The target is antibiotic biosynthesis monooxygenase from Pseudomonadota.

Target sequence: MSEQTARMSFISRMTVKSEKEAEFIRLAKALTEKVHAHEPDTLIYQFYRLREPHRFAVVESFTSEQAEHEHQNTEHFKALAPGLVDCLDGPYVREYLDPLEP

Starting binder: NDDDDDDEDYLYILFYFRKYMKIVVEYYLKEAKEKGLSDEEIVEFMFEKVKKNGYPMFFPDISEDEIMEALRELLKEYNQ

The predicted pose of the binder on its target:
């Protein structure tokens, strides 16, 4: 309870260049598999297709801000994340999420 | 000293940060120019977007001043 404010959760919504959508999905799946296999402090890591064409979201939840920082420093993130950015048609829109229950 | 991994992480963070900031400028520049903003007003407009969007990553070694300077530098590149 007392450490709940250290948890970090967010949703990021994005538009992907139409010609790069297949590549985006491939990289997102590859990254997700590595995260699930190697990051026990990453509690939620899931990409979703949104209902509008070429629109996606990822929901991420970490046990702490430090865990999110460590996620970004993994070899798989470094290998795969730049390609995901190259697929974007504009920046992410991110919203931080606080749980209703501690 | 075993800080070599931290130096590589910092250099990667700068690379990733610049890649992302380029997307920010490319995306918002048209809207900013349609609003008739001066160059410094454009930088402030984009900075507010970065803050409001919660930018997609923590950049613990990149200050708000460094974000502003990156936006200024990138805007100059686009005005060529």

All structures and binding effects here are computed, not measured, and could be mistaken.

The first mutant combines Y20F, V24T and K52E. Binder Tyr20 packs on target Pro91 and Tyr92 and hydrogen-bonds to the latter's backbone, while Val24 and Lys52 only graze the target. With these mutations, engagement will likely be preserved. Phe20 keeps the packing without the hydrogen bond, so the ring may matter more than the hydroxyl. The starting binder remains the current lead.

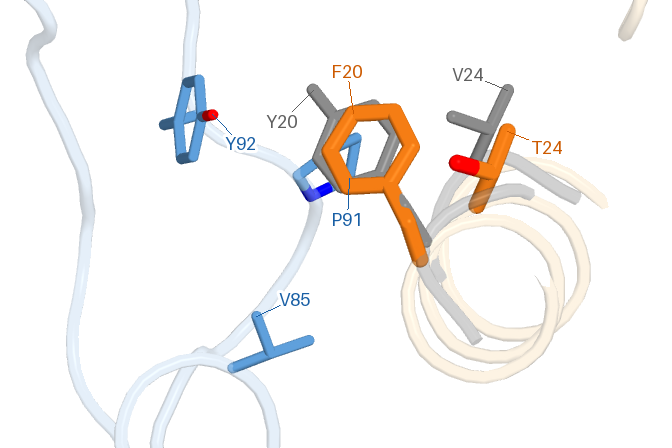
Y20F and V24T near target Pro91 and Tyr92, with old side chains gray, new ones orange and target residues blue. Here and below, any dashes link polar atoms that lie close in one sampled model; some don't hold up in repeat predictions, and the text doesn't count them.

Next come Y12N, Y28R and Y55W. Binder Tyr12 rests on target Lys78 and Pro82, Tyr28 rests on Pro91, and Tyr55 has no stable partner. The set is expected to lower affinity. No reliable pose emerges, though losing aromatic rings that cover prolines is a plausible cause.

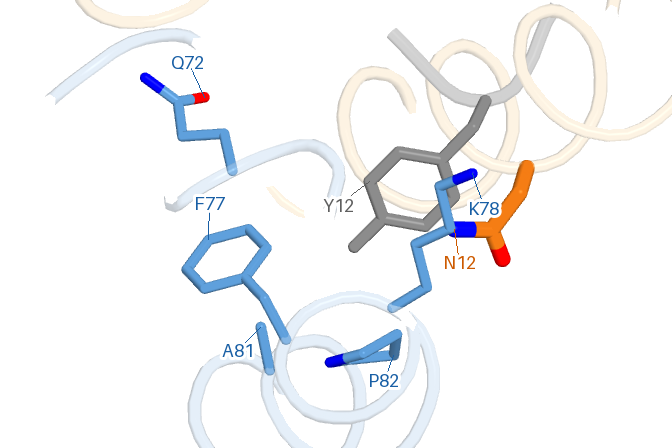
Y12N near target Lys78 and Pro82.

I23M, Y27I and Y28V replace binder residues clustered around target Pro91, with Ile23 also reaching Val85, Leu88 and Gly90. The predicted hold is far looser. The binding mode is uncertain, but smaller branched side chains may cover this loop less well than the tyrosines.

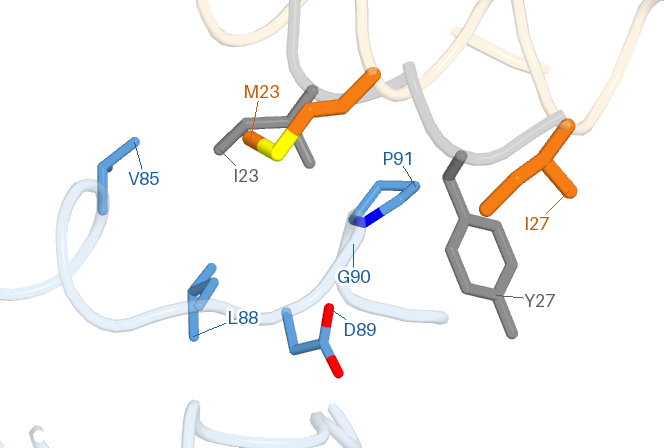
I23M and Y27I near target Gly90 and Pro91.

Now take D9Y, K52D and P56Y. Binder Asp9 forms a salt bridge with target Lys78, Lys52 brushes Arg94, and Pro56 makes no lasting contact. The computed verdict is reduced binding, without a dependable pose. Proline restricts the backbone, so replacing it might unsettle the binder's loop.

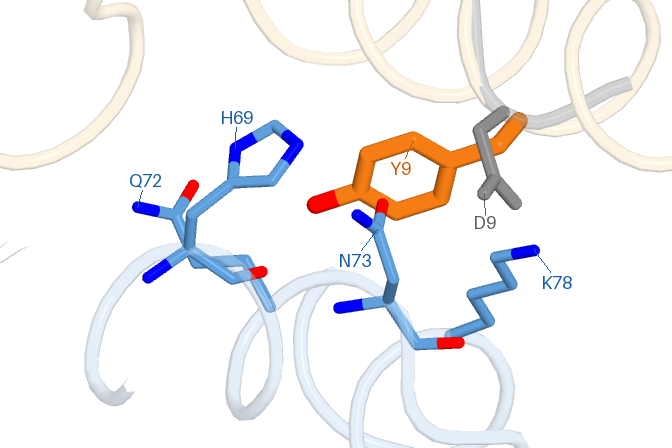
D9Y overlaid on the earlier pose near target Lys78.

In F15R, V24I and F58Q, binder Phe15 starts against target Pro82, while Val24 and Phe58 lightly touch Pro91 and Gln72, respectively. Modelling suggests unchanged binding. Arg15 loses contact, but Ile24 packs on target Pro91 and Gln58 hydrogen-bonds to Gln72 and Tyr92, so gains may offset losses.

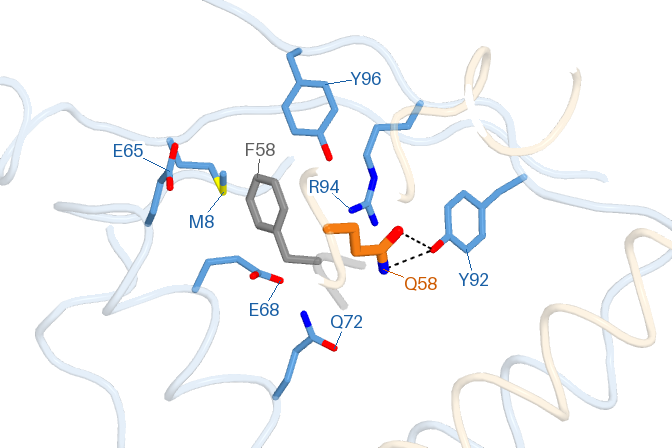
F58Q near target Gln72 and Tyr92.

K19E, I23T and Y28F alter binder Lys19, which packs on target Pro82 and Val85 and pairs with Asp86, plus two residues covering Pro91. Engagement will likely stay about the same. The salt bridge and much of the packing disappear, but the binder shifts and gains backbone hydrogen bonds involving target Tyr92 and Tyr96, which may compensate.

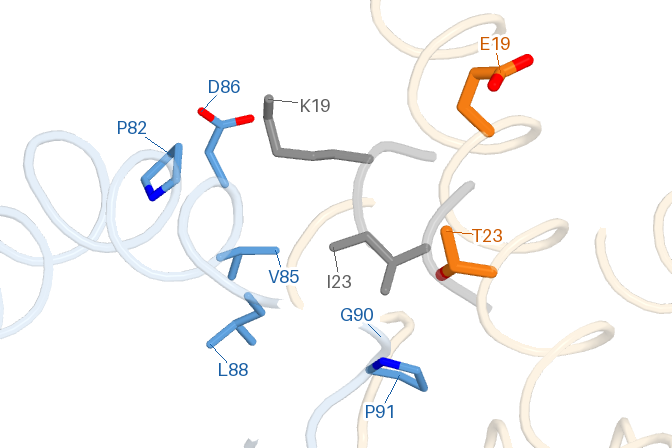
I23T and K19E near target Val85, Asp86 and Pro91.

D9T, Y12K and Y16F involve the binder's contacts with target Lys78, plus Tyr16, which lies across target Phe77, Ala81, Pro82 and Val85. Affinity is expected to remain intact. Lys12 disengages, Phe16 keeps most of its packing, and binder Asn53 gains a hydrogen bond to the backbone of target Arg94. The Lys78 salt bridge looks dispensable.

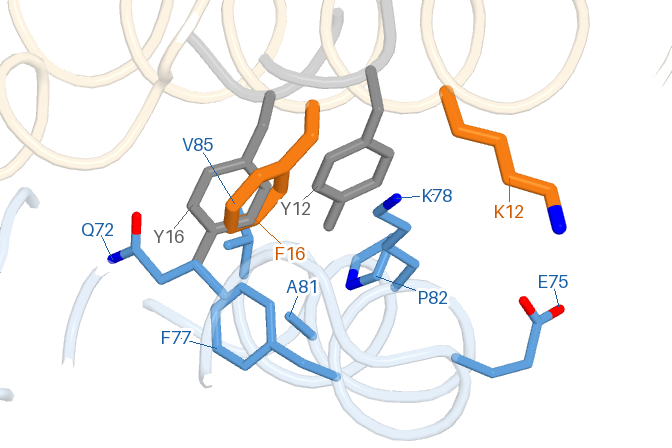
Y16F and Y12K near target Lys78, Pro82 and Val85.

Y20F returns with M57R and F58Y. Binder Tyr20 sits on target Pro91 and Tyr92, while Met57 and Phe58 skim Gln72. The modelled hold is neither tighter nor looser. Arg57 forms a salt bridge with target Glu65, and Tyr58 packs on Glu68, Gln72 and Arg94. The contacts don't explain why this brings no gain.

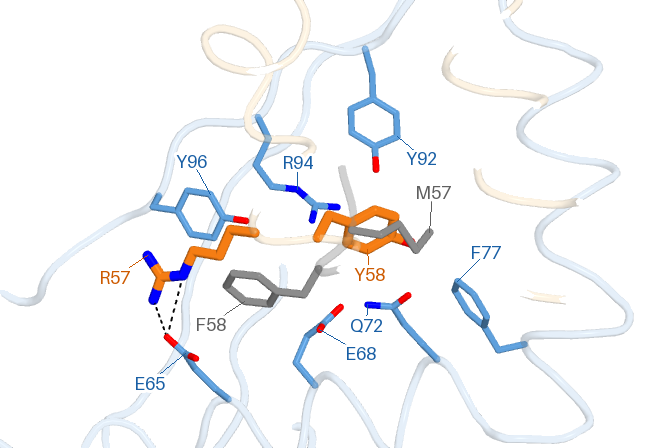
F58Y and M57R near target Glu65, Gln72 and Arg94.

K19M, G54Q and P56W change the binder's partner for target Asp86, a glycine whose backbone hydrogen-bonds to target Tyr96, and the loop proline. The predicted verdict is weaker binding, and the pose is unresolved. Glycine and proline both shape turns, so a distorted loop is one possibility.

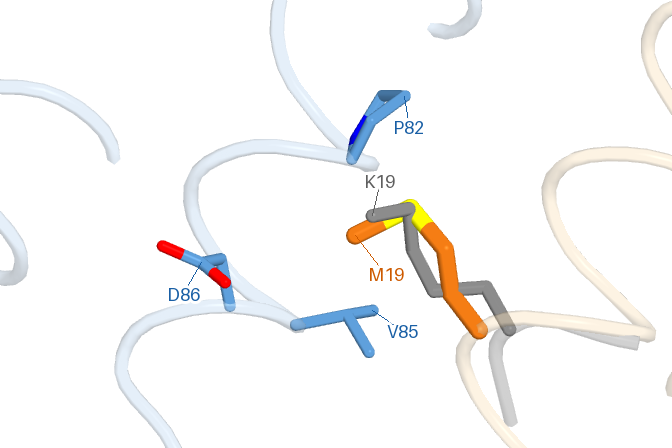
K19M near target Pro82, Val85 and Asp86.

Next are Y12H, K19R and Y27R, at binder positions touching target Pro82, Asp86 and the Gly90–Pro91 stretch, respectively. The calculation suggests poorer binding, with no trustworthy placement. Arginine keeps the charge at 19, so I would sooner suspect the lost tyrosines, particularly the ring on Pro91.

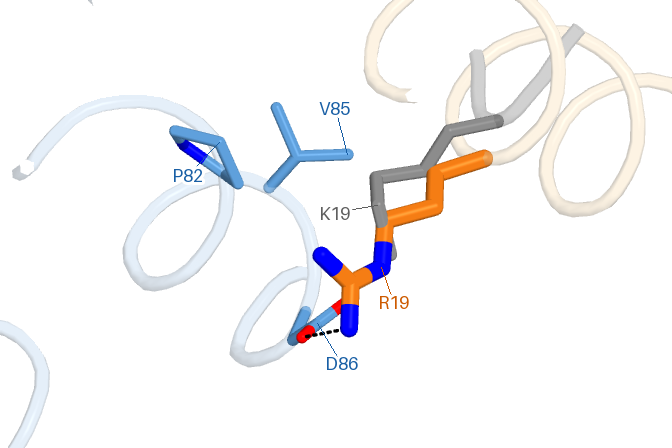
K19R near target Val85 and Asp86.

K52W, P56E and M57E affect binder residues with at most glancing contacts, at target Gln72 and Arg94. Engagement will likely be impaired. No clear pose explains it, but this is another setback involving Pro56, consistent with a structural role.

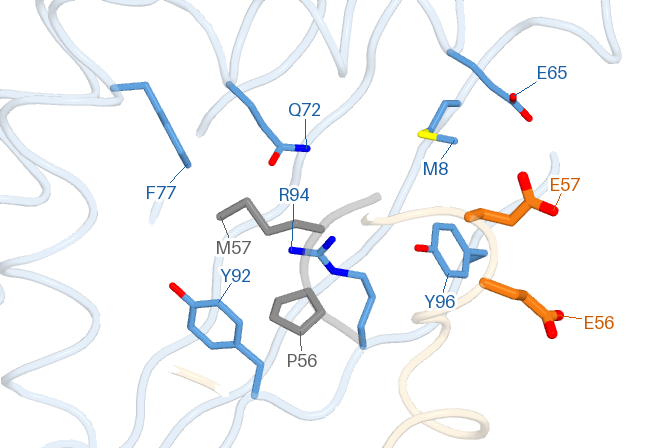
M57E and P56E overlaid on the earlier pose near target Glu65 and Arg94.

Y27S, Y28N and M57V replace the binder's tyrosine pair on target Pro91 and the methionine grazing Gln72 and Arg94. Affinity is expected to fall sharply. There is no convincing pose, but small polar side chains probably cannot match a flat ring against proline. Both mutants removing the pair fare especially badly.

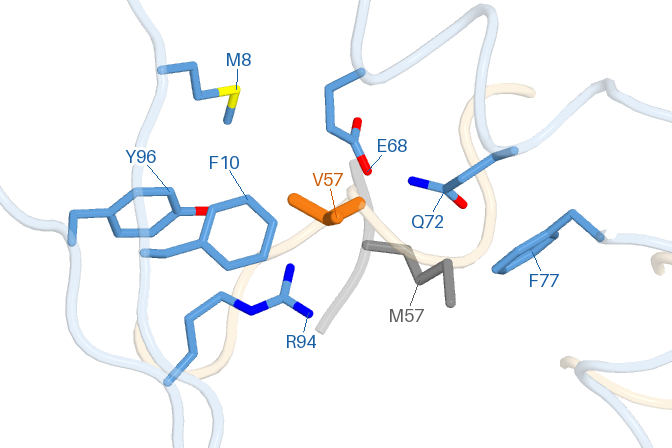
M57V near target Gln72 and Arg94.

Now consider Y16L, M57L and I62L. Binder Tyr16 covers the target patch from Phe77 to Val85, Met57 makes only light contact, and Ile62 has no steady partner. The predicted hold is tighter. Leu16 retains target Phe77, Ala81 and Pro82, Leu57 packs on Met8 and Tyr96, and Leu62 stays out of contact. The added hydrophobic packing may help, though no mutation is tested alone. This mutant becomes the current lead.

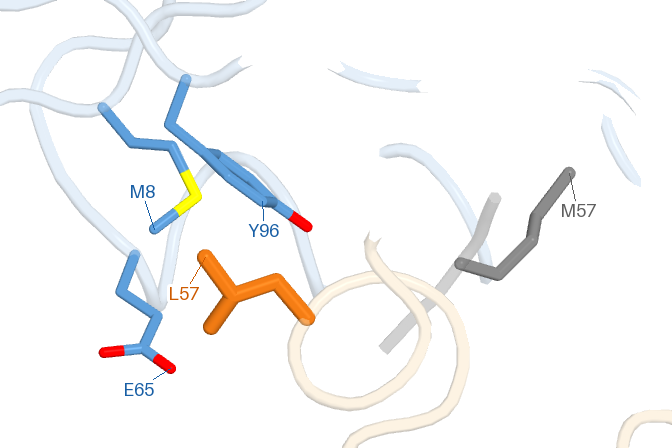
M57L in superposed binders near target Met8 and Tyr96.

On that background come I23K, G54S and L57A. Binder Ile23 packs on target Val85, Leu88, Gly90 and Pro91, Gly54 bonds to Tyr96, and Leu57 touches Met8 and Tyr96. The computed verdict is reduced binding. Lys23 hydrogen-bonds to the backbone of target Leu88 but sits near the like-charged Lys17, while Ser54 and Ala57 lose the Tyr96 contacts. Repulsion and lost packing could both contribute.

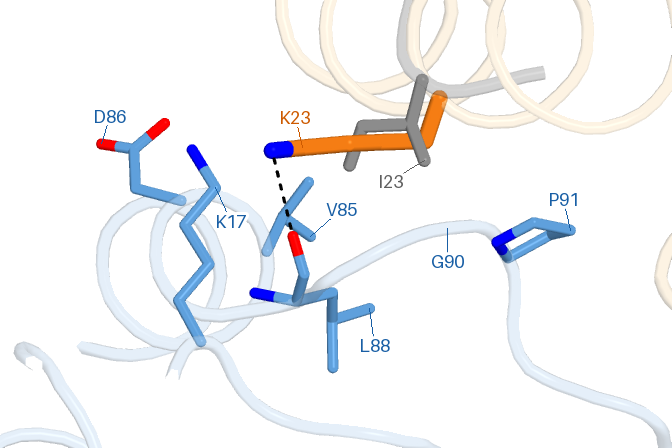
I23K near target Lys17 and Leu88.

K19I, N53I and L57R are also made on the current lead. Binder Lys19 pairs with target Asp86, Asn53 packs on Val93 and shares a backbone hydrogen bond with Arg94, and Leu57 meets Met8 and Tyr96. Modelling suggests far poorer binding, with no settled pose. Earlier mutants tolerate losing that salt bridge or carrying Arg57, which casts suspicion on N53I or the combination.

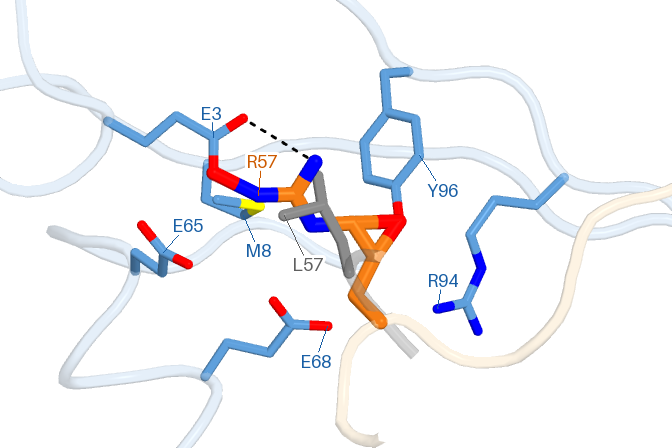
L57R near target Met8, Glu65 and Tyr96.

K19R, I23M and L74F change the binder's partner for target Asp86, the isoleucine lying between target Val85 and Pro91, and a leucine with no stable target contact. Engagement will likely be greatly enhanced. The binder shifts, leaving target Lys78. Arg19 keeps the Asp86 salt bridge and adds a hydrogen bond to its backbone, despite nearby target Lys17 and Lys20. Binder Tyr12 and Leu16 also reach Asp86, Met23 packs on Asp89 and Gly90, and Phe74 makes no steady contact. The network around Asp86 may explain the gain. K19R and I23M each appear in earlier losing mutants, so context seems to matter. This mutant becomes the current lead.

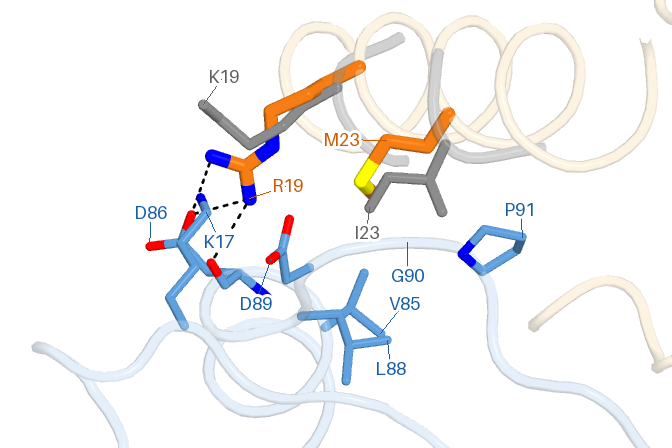
K19R and I23M in superposed binders near target Asp86, Asp89 and Gly90.

That last mutant is the best overall, carrying Y16L, K19R, I23M, M57L, I62L and L74F, and is predicted to bind far better than the start.

Final binder: NDDDDDDEDYLYILFLFRRYMKMVVEYYLKEAKEKGLSDEEIVEFMFEKVKKNGYPLFFPDLSEDEIMEALREFLKEYNQ

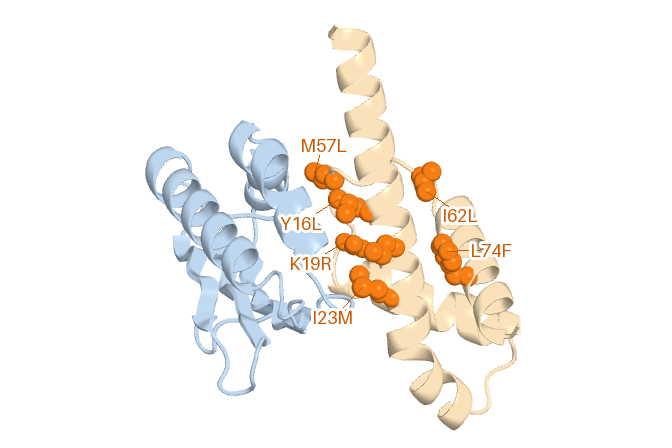
The final complex, with the target pale blue, the binder pale orange and side chains differing from the start as orange spheres.

For this target, the predictions favor covering exposed nonpolar surface and anchoring it with hydrogen bonds. Keep aromatic rings at binder positions 20 and 27 over target Pro91, Tyr92 and Val93, and preferably at 28. Target Phe77, Ala81, Pro82 and Val85 suit hydrophobic side chains, supplied by binder Ile13, Leu16, Phe58 and Phe59. In the best model, target Asp86 takes arginine at 19 and a hydrogen bond from Tyr12, with Met23 lying on the adjacent loop. Binder Asn53 and Gly54 bond to the target around Tyr92 and Arg94, and Leu57 settles against His69 and Gln72.

The predictions disfavor stripping the rings from binder positions 27 and 28, placing lysine at 23 near target Lys17, and replacing binder Asn53, Gly54 or Pro56. Since every mutation comes with companions, these preferences remain inferences.